Biochemist: The target is hemerythrin from a Gammaproteobacteria bacterium: MPLVEWTDELVVGVPAIDNAHREFVDLLNALPEAPPEEFRRLFARLAEHTREHFAEEEQLMERSAFPVTAVHKAEHERVLAELEEVLQQLERDDIEGAREYVREQLSAWFVLHRNTMDYVTAVHIQRTLG

The starting binder is an antibody Fv, numbered sequentially along each chain: VH: QVQLLESGAVLARPGTSVKISCKASGFLNYLYVIHWVKQRPGQGLEWIGGNDLFTKKVMYDPKFQGRVTITADTSTSTVFMELSSLRSEDTAVYYCARDNFGIFLYWGQGTLVTVSS VL: DIQMTQSPSSLSASVGDRVTITCKASQDINLPLSWYQQKPEKAPKSLIYYTSILLDGVPSRFSGSGSGTDYTLTISSLQPEDFATYYCLQYSLDGSTFGGGTKVEIK

Predicted structure:
Amino acid sequence: MPLVEWTDELVVGVPAIDNAHREFVDLLNALPEAPPEEFRRLFARLAEHTREHFAEEEQLMERSAFPVTAVHKAEHERVLAELEEVLQQLERDDIEGAREYVREQLSAWFVLHRNTMDYVTAVHIQRTLG
Amino acid sequence: QVQLLESGAVLARPGTSVKISCKASGFLNYLYVIHWVKQRPGQGLEWIGGNDLFTKKVMYDPKFQGRVTITADTSTSTVFMELSSLRSEDTAVYYCARDNFGIFLYWGQGTLVTVSS
Amino acid sequence: DIQMTQSPSSLSASVGDRVTITCKASQDINLPLSWYQQKPEKAPKSLIYYTSILLDGVPSRFSGSGSGTDYTLTISSLQPEDFATYYCLQYSLDGSTFGGGTKVEIK
Repeated sequence: MPLVEWTDELVVGVPAIDNAHREFVDLLNALPEAPPEEFRRLFARLAEHTREHFAEEEQLMERSAFPVTAVHKAEHERVLAELEEVLQQLERDDIEGAREYVREQLSAWFVLHRNTMDYVTAVHIQRTLG
Repeated sequence: QVQLLESGAVLARPGTSVKISCKASGFLNYLYVIHWVKQRPGQGLEWIGGNDLFTKKVMYDPKFQGRVTITADTSTSTVFMELSSLRSEDTAVYYCARDNFGIFLYWGQGTLVTVSS
Repeated sequence: DIQMTQSPSSLSASVGDRVTITCKASQDINLPLSWYQQKPEKAPKSLIYYTSILLDGVPSRFSGSGSGTDYTLTISSLQPEDFATYYCLQYSLDGSTFGGGTKVEIK
């Protein structure tokens, strides 16, 4: 079973965000069973993808004057810090710690984040820029 | 799965101090804000303060500034609240809650502090 | 220094009634407002994020709305399990403020 099953319920209706979320889910689901070297490569790719997605989303929030941009950016900053700490664990050969993070925390965070903050952001973007 | 487990009930005398704890289960919980909320018997919820474990910022409601000290041990994902110079009106249940970016999504079970002479 | 005035402080209603609870902020709030349900002897349970987004597992009879200073929680058809006290929370990165609470009692 994938960590996150992609369904139409995950679509928020902003193509840039939906495409980024689809790529994130694909990377997330590939990680649990990846051999150590592939795990390192895929996780590094997930981290870079997430950084790029957050930067694009933050530009959309600014262009649309999203009322809670500061709160949403603070969440992005904390998640990027998490990903960086796991990258450092991987540099120290702690693969099993990184696998547990992916299974237990990152997957759960994505679903909650999408259902709350990203949904609210996407609705606002559609209303103001669409 | 995130769980917040608070320390056990406390019976205390006026003028003393109490320190209660809130342990968060799960990996990297220390990147979140843990808040403390007071509820006197039959009364409403009252925000006391919070500890942002990532930025190290500690926040207090002015009503509690000076009597409350919020600290943390990030190695154990545990936040502490110490309340000094206890009075009878400090008898309350004290909750911890984890801030998920604008929503207090996970709550501890509450710690009853009873202040009696 | 935002104050939240929640009204009414209590109400009595019958199963099936429409219930409306309001929170008024002392100034325009530019950050999310959330709603919580608390049953006796239990920790609060989160219901609504950012004024109007229902959290997972919250029945669709609950809804939230509002803007500026005025915010509302509505229960469209009150059920026996909705007998509880409800709180709004004004959230900010520098601190938070609860409303005074609304106790919903069965008539």

Where do they meet?

Structural biologist: On a mostly helical surface. The heavy chain covers a charged stretch including target E75, R78 and E82, while the light chain lies against a more hydrophobic patch around target V68, V71 and V120. All structures and binding effects here are inferred by computation, not observed.

Biochemist: In the first trial, will the target be bound less tightly after heavy-chain L28->M?

Structural biologist: No, the prediction is tighter binding. In CDR-H1, leucine rests against target E82, whereas methionine reaches Y101, Q105, L106 and W109. Its flexible chain probably suits that largely hydrophobic cluster, although heavy-chain F27 loses contact with target Y101. This becomes the template, the best design so far, on which further substitutions are made.

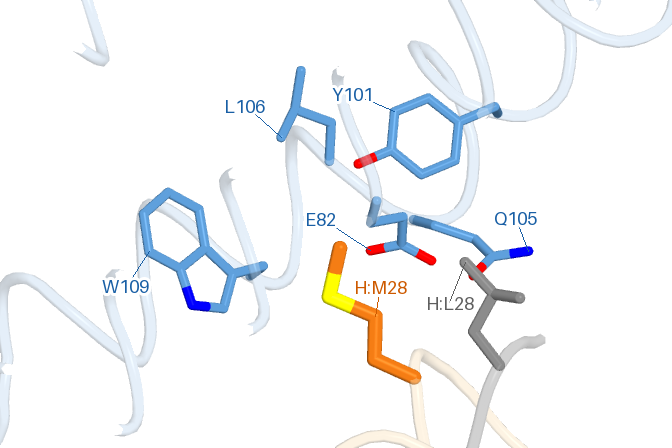
Heavy-chain L28->M near target E82, Y101, Q105, L106 and W109, with the old side chain gray, the new orange and target residues blue. Throughout, dashed lines are the polar contacts of just the one model drawn; the text counts only contacts that most of the models share.

Biochemist: Does light-chain Y91->L strengthen binding?

Structural biologist: No, predicted binding gets far weaker. The CDR-L3 tyrosine sits against target V71. The leucine variant cannot be placed reliably, so its contacts are unknown.

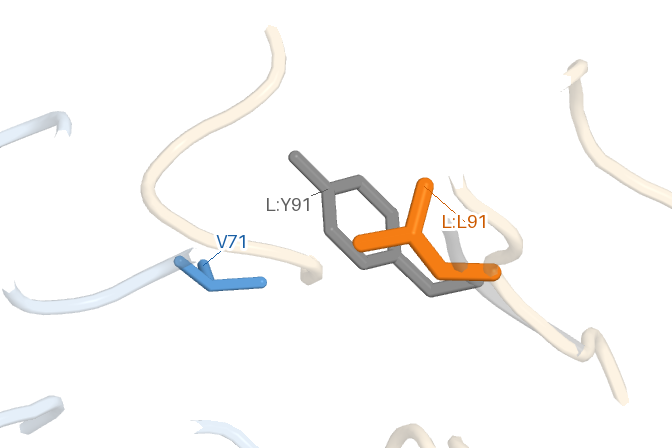
Light-chain Y91->L beside target V71, overlaid on the earlier pose.

Biochemist: Is light-chain N30->Y predicted to improve on the template?

Structural biologist: No, it is a large step backward. The CDR-L1 asparagine touches target P67. A bulky ring may not fit beside that loop, but there is no trustworthy arrangement of the new complex to confirm this.

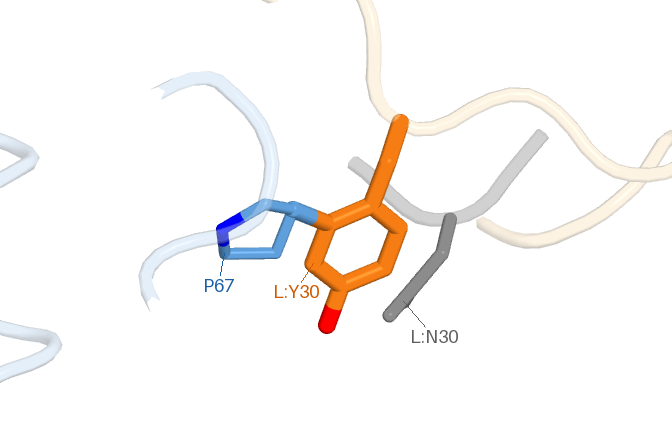
Light-chain N30->Y beside target P67.

Biochemist: Does binding survive heavy-chain T55->K intact?

Structural biologist: Yes, and it is predicted to improve greatly. The CDR-H2 threonine only grazes target R78, while lysine forms a salt bridge with E77, a likely source of the gain. Heavy-chain F27, M28 and L31 also pick up packing contacts. Target R78 loses several interactions, including its salt bridge with heavy-chain D52. The lysine joins the template.

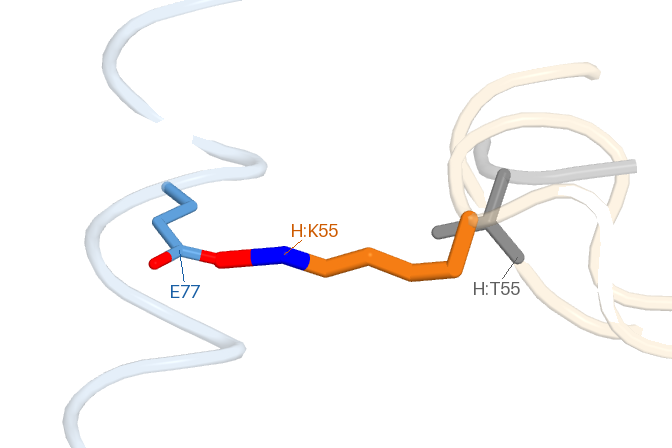
Heavy-chain T55->K beside target E77, with the old binder overlaid on the new pose.

Biochemist: In what direction, if any, would heavy-chain Y32->R move binding?

Structural biologist: Downward, by prediction. This CDR-H1 tyrosine hydrogen-bonds to target R78, E82 and Q105. Arginine trades those bonds for salt bridges with target E75 and E82, but brings its positive charge close to R78. Repulsion and the lost network may outweigh the new bridges.

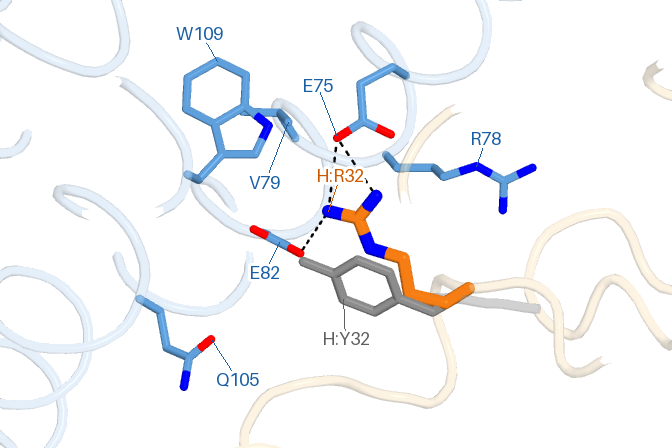
Heavy-chain Y32->R among target E75, R78, E82 and Q105.

Biochemist: Does the light-chain Y91->Q variant gain or lose affinity?

Structural biologist: It loses a great deal of predicted affinity. With the ring against target V71 gone, again no dependable placement emerges. Since neither hydrophobic leucine nor polar glutamine can stand in, the tyrosine's size or aromatic shape probably matters.

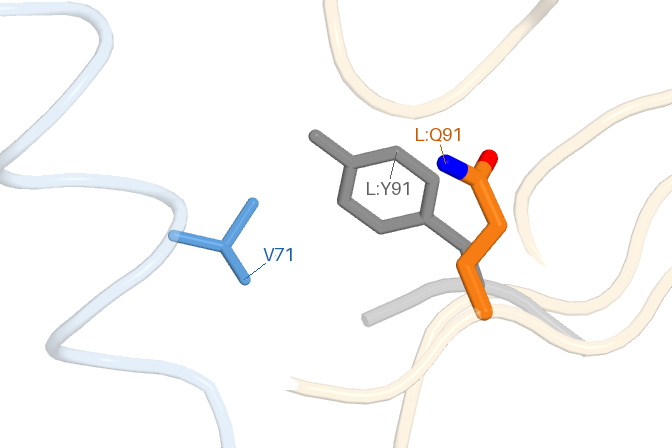
Light-chain Y91->Q beside target V71.

Biochemist: Will the target be held less tightly after heavy-chain F101->L?

Structural biologist: No, about equally tightly in the model. At this CDR-H3 position, leucine keeps the contacts with target E75, L112, H113 and M117 and loses only W109. The ring seems dispensable, but the template keeps phenylalanine.

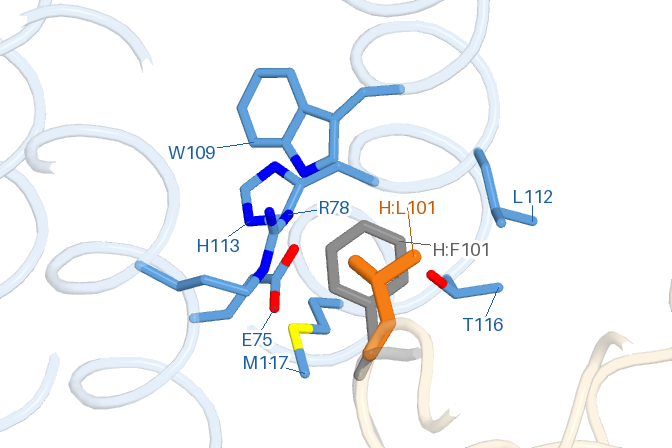
Heavy-chain F101->L among target E75, W109, L112, H113 and M117.

Biochemist: Does heavy-chain F27->W strengthen binding?

Structural biologist: No, computed binding gets weaker. Both CDR-H1 rings lie against target E100, Y101 and Q105, but tryptophan loses the contact with E104 and a backbone hydrogen bond to Q105. The larger ring may displace the loop.

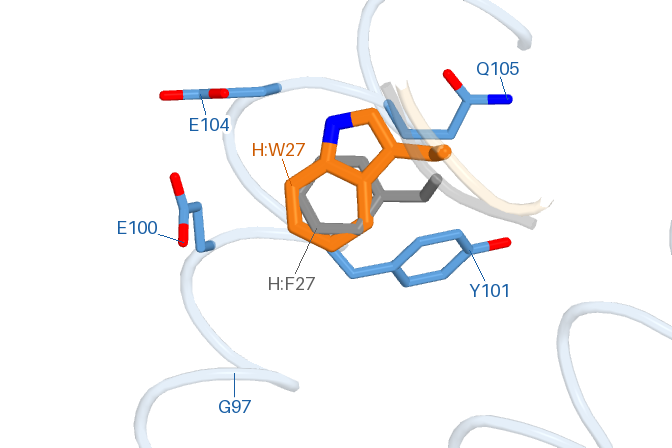
Heavy-chain F27->W near target E100, Y101, E104 and Q105.

Biochemist: Is heavy-chain L31->Y together with light-chain D56->L predicted to be an improvement?

Structural biologist: No, a big step backward. In CDR-H1, leucine contacts target R78, A81 and E82; tyrosine shifts that packing toward E85, with a backbone hydrogen bond to R78. Neighbouring heavy-chain Y32 loses its hydrogen bonds to target R78 and Q105. In CDR-L2, aspartate brushes target N115, while leucine finds no lasting partner. The disturbed hydrogen bonds may explain the loss, but this trial cannot separate the two substitutions.

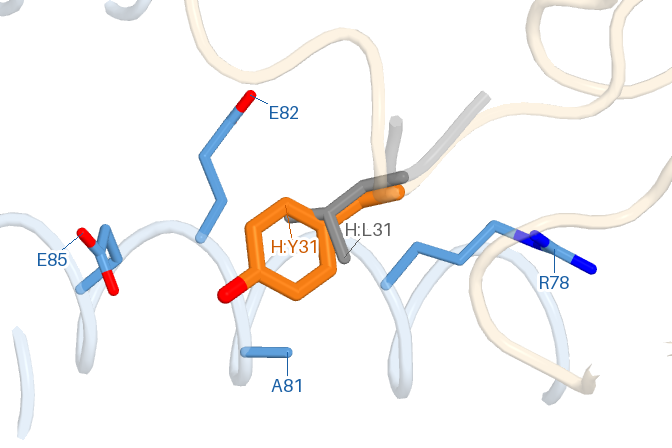
Heavy-chain L31->Y near target R78, A81, E82 and E85.

Biochemist: Does binding survive heavy-chain Y30->H?

Structural biologist: Yes, it is expected to stay intact. This CDR-H1 tyrosine hardly reaches target E85 in the template, whereas histidine rests against it and forms a hydrogen bond. That brings no clear benefit, perhaps because water competes for the glutamate. The template is unchanged.

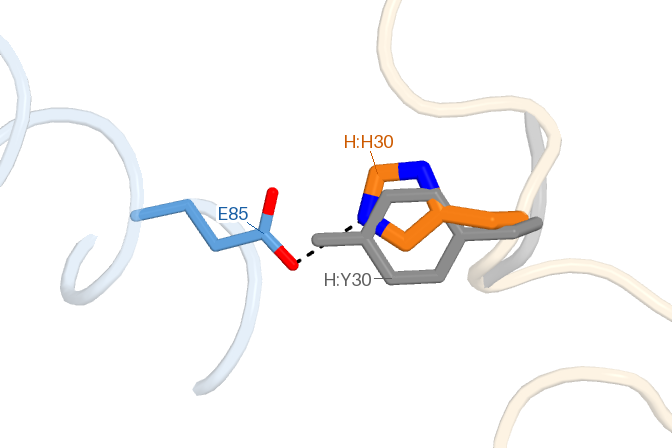
Heavy-chain Y30->H beside target E85.

Biochemist: Which way, if any, would heavy-chain F101->D plus light-chain N30->E move binding?

Structural biologist: Upward, according to the prediction. Aspartate loses target W109, keeps E75, L112, H113 and M117, and adds a hydrogen bond to H113, which may offset the like charge of nearby E75. The light-chain glutamate touches target P67, as asparagine does. Neither substitution can be credited alone, and both enter the template.

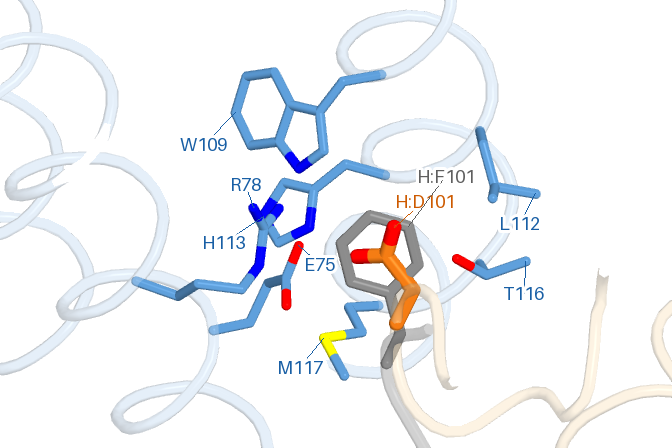
Heavy-chain F101->D among target E75, W109, L112, H113 and M117.

Biochemist: With light-chain Y49->D and Y50->F, is affinity gained or lost?

Structural biologist: Neither; modelled affinity is roughly conserved. The framework tyrosine at 49 covers target T116, M117 and V120, while aspartate only skims T116. At 50, in CDR-L2, phenylalanine keeps target V68 and V120 and adds T116 and M117, possibly compensating. The template retains both tyrosines.

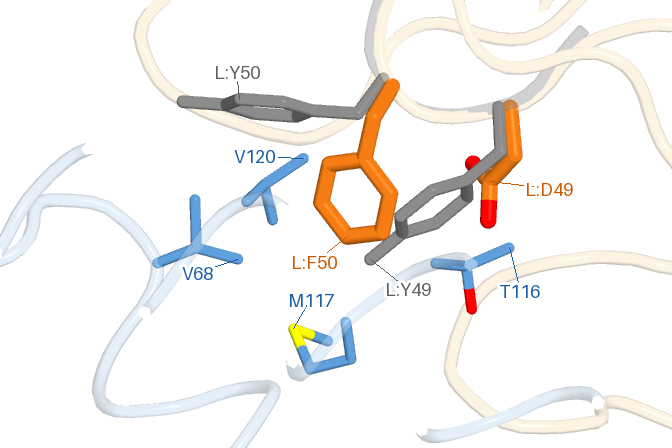
Light-chain Y49->D and Y50->F near target V68, T116, M117 and V120.

Biochemist: Will the target be bound less tightly after heavy-chain D101->K?

Structural biologist: Yes, far less tightly in the prediction. Lysine keeps the same packing partners and turns the like-charge pairing with target E75 into a salt bridge. However, the hydrogen bond to target H113 disappears, heavy-chain Y32 loses its bonds to target R78 and Q105, and heavy-chain M28 leaves target Y101. The longer side chain may unsettle the surrounding interface.

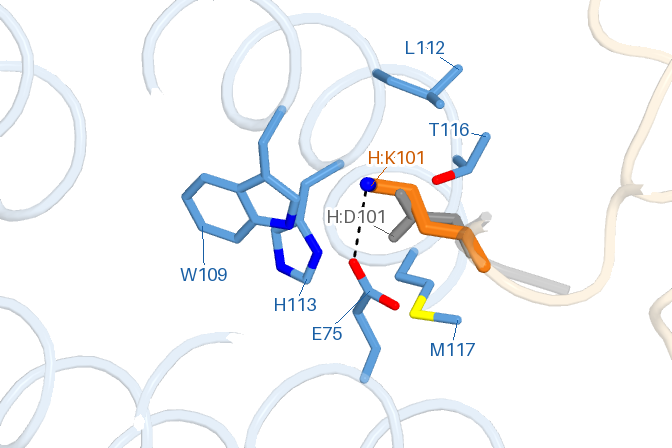
Heavy-chain D101->K among target E75, L112, H113 and M117.

Biochemist: Does light-chain L93->F strengthen binding?

Structural biologist: No, predicted binding weakens. Both residues contact target A70, V71 and A74 from CDR-L3. Elsewhere the heavy chain gains contacts with target E104 and T116 and loses one with L112, none of which clearly explains the decline.

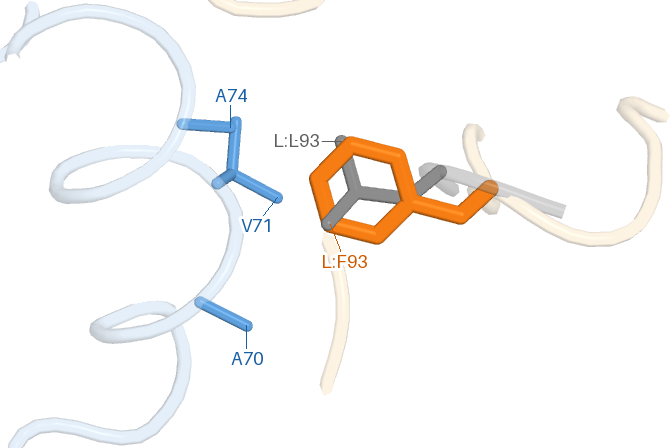
Light-chain L93->F near target A70, V71 and A74.

Biochemist: Which design comes out best overall?

Structural biologist: The one carrying heavy-chain L28->M, T55->K and F101->D with light-chain N30->E. It is predicted to bind far better than the start, through a confidently modelled interface: VH: QVQLLESGAVLARPGTSVKISCKASGFMNYLYVIHWVKQRPGQGLEWIGGNDLFKKKVMYDPKFQGRVTITADTSTSTVFMELSSLRSEDTAVYYCARDNDGIFLYWGQGTLVTVSS VL: DIQMTQSPSSLSASVGDRVTITCKASQDIELPLSWYQQKPEKAPKSLIYYTSILLDGVPSRFSGSGSGTDYTLTISSLQPEDFATYYCLQYSLDGSTFGGGTKVEIK

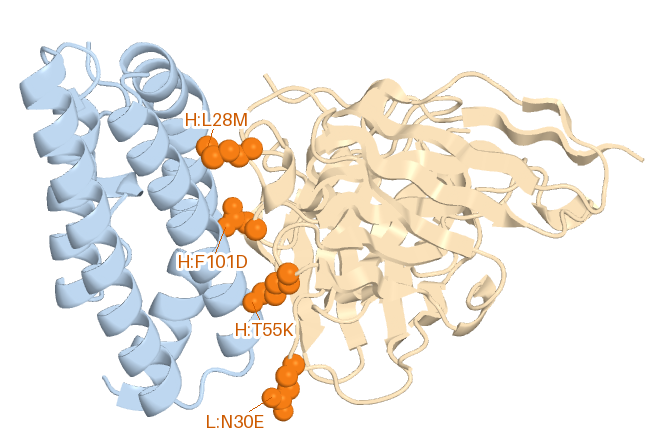
The final complex, with the target pale blue, the binder pale orange and the changed side chains as orange spheres.

Biochemist: What does this target want from a binder?

Structural biologist: On the heavy chain, the predictions favor phenylalanine at 27 and flexible methionine at 28 against target Y101, a hydrogen-bonding tyrosine at 32 among target R78, E82 and Q105, and lysine at 55 opposite target E77. Heavy-chain 101 accepts phenylalanine or leucine, while aspartate beside target H113 does better when paired with light-chain E30. On the light chain, they favor tyrosine at 91 and leucine at 93 over target V71, with aromatic cover of target V68, M117 and V120.

They disfavor larger rings at heavy-chain 27 or light-chain 30 and 93, and long positive side chains at heavy-chain 32 or 101. A new salt bridge appears to be a poor trade when it costs the hydrogen bonds of heavy-chain Y32.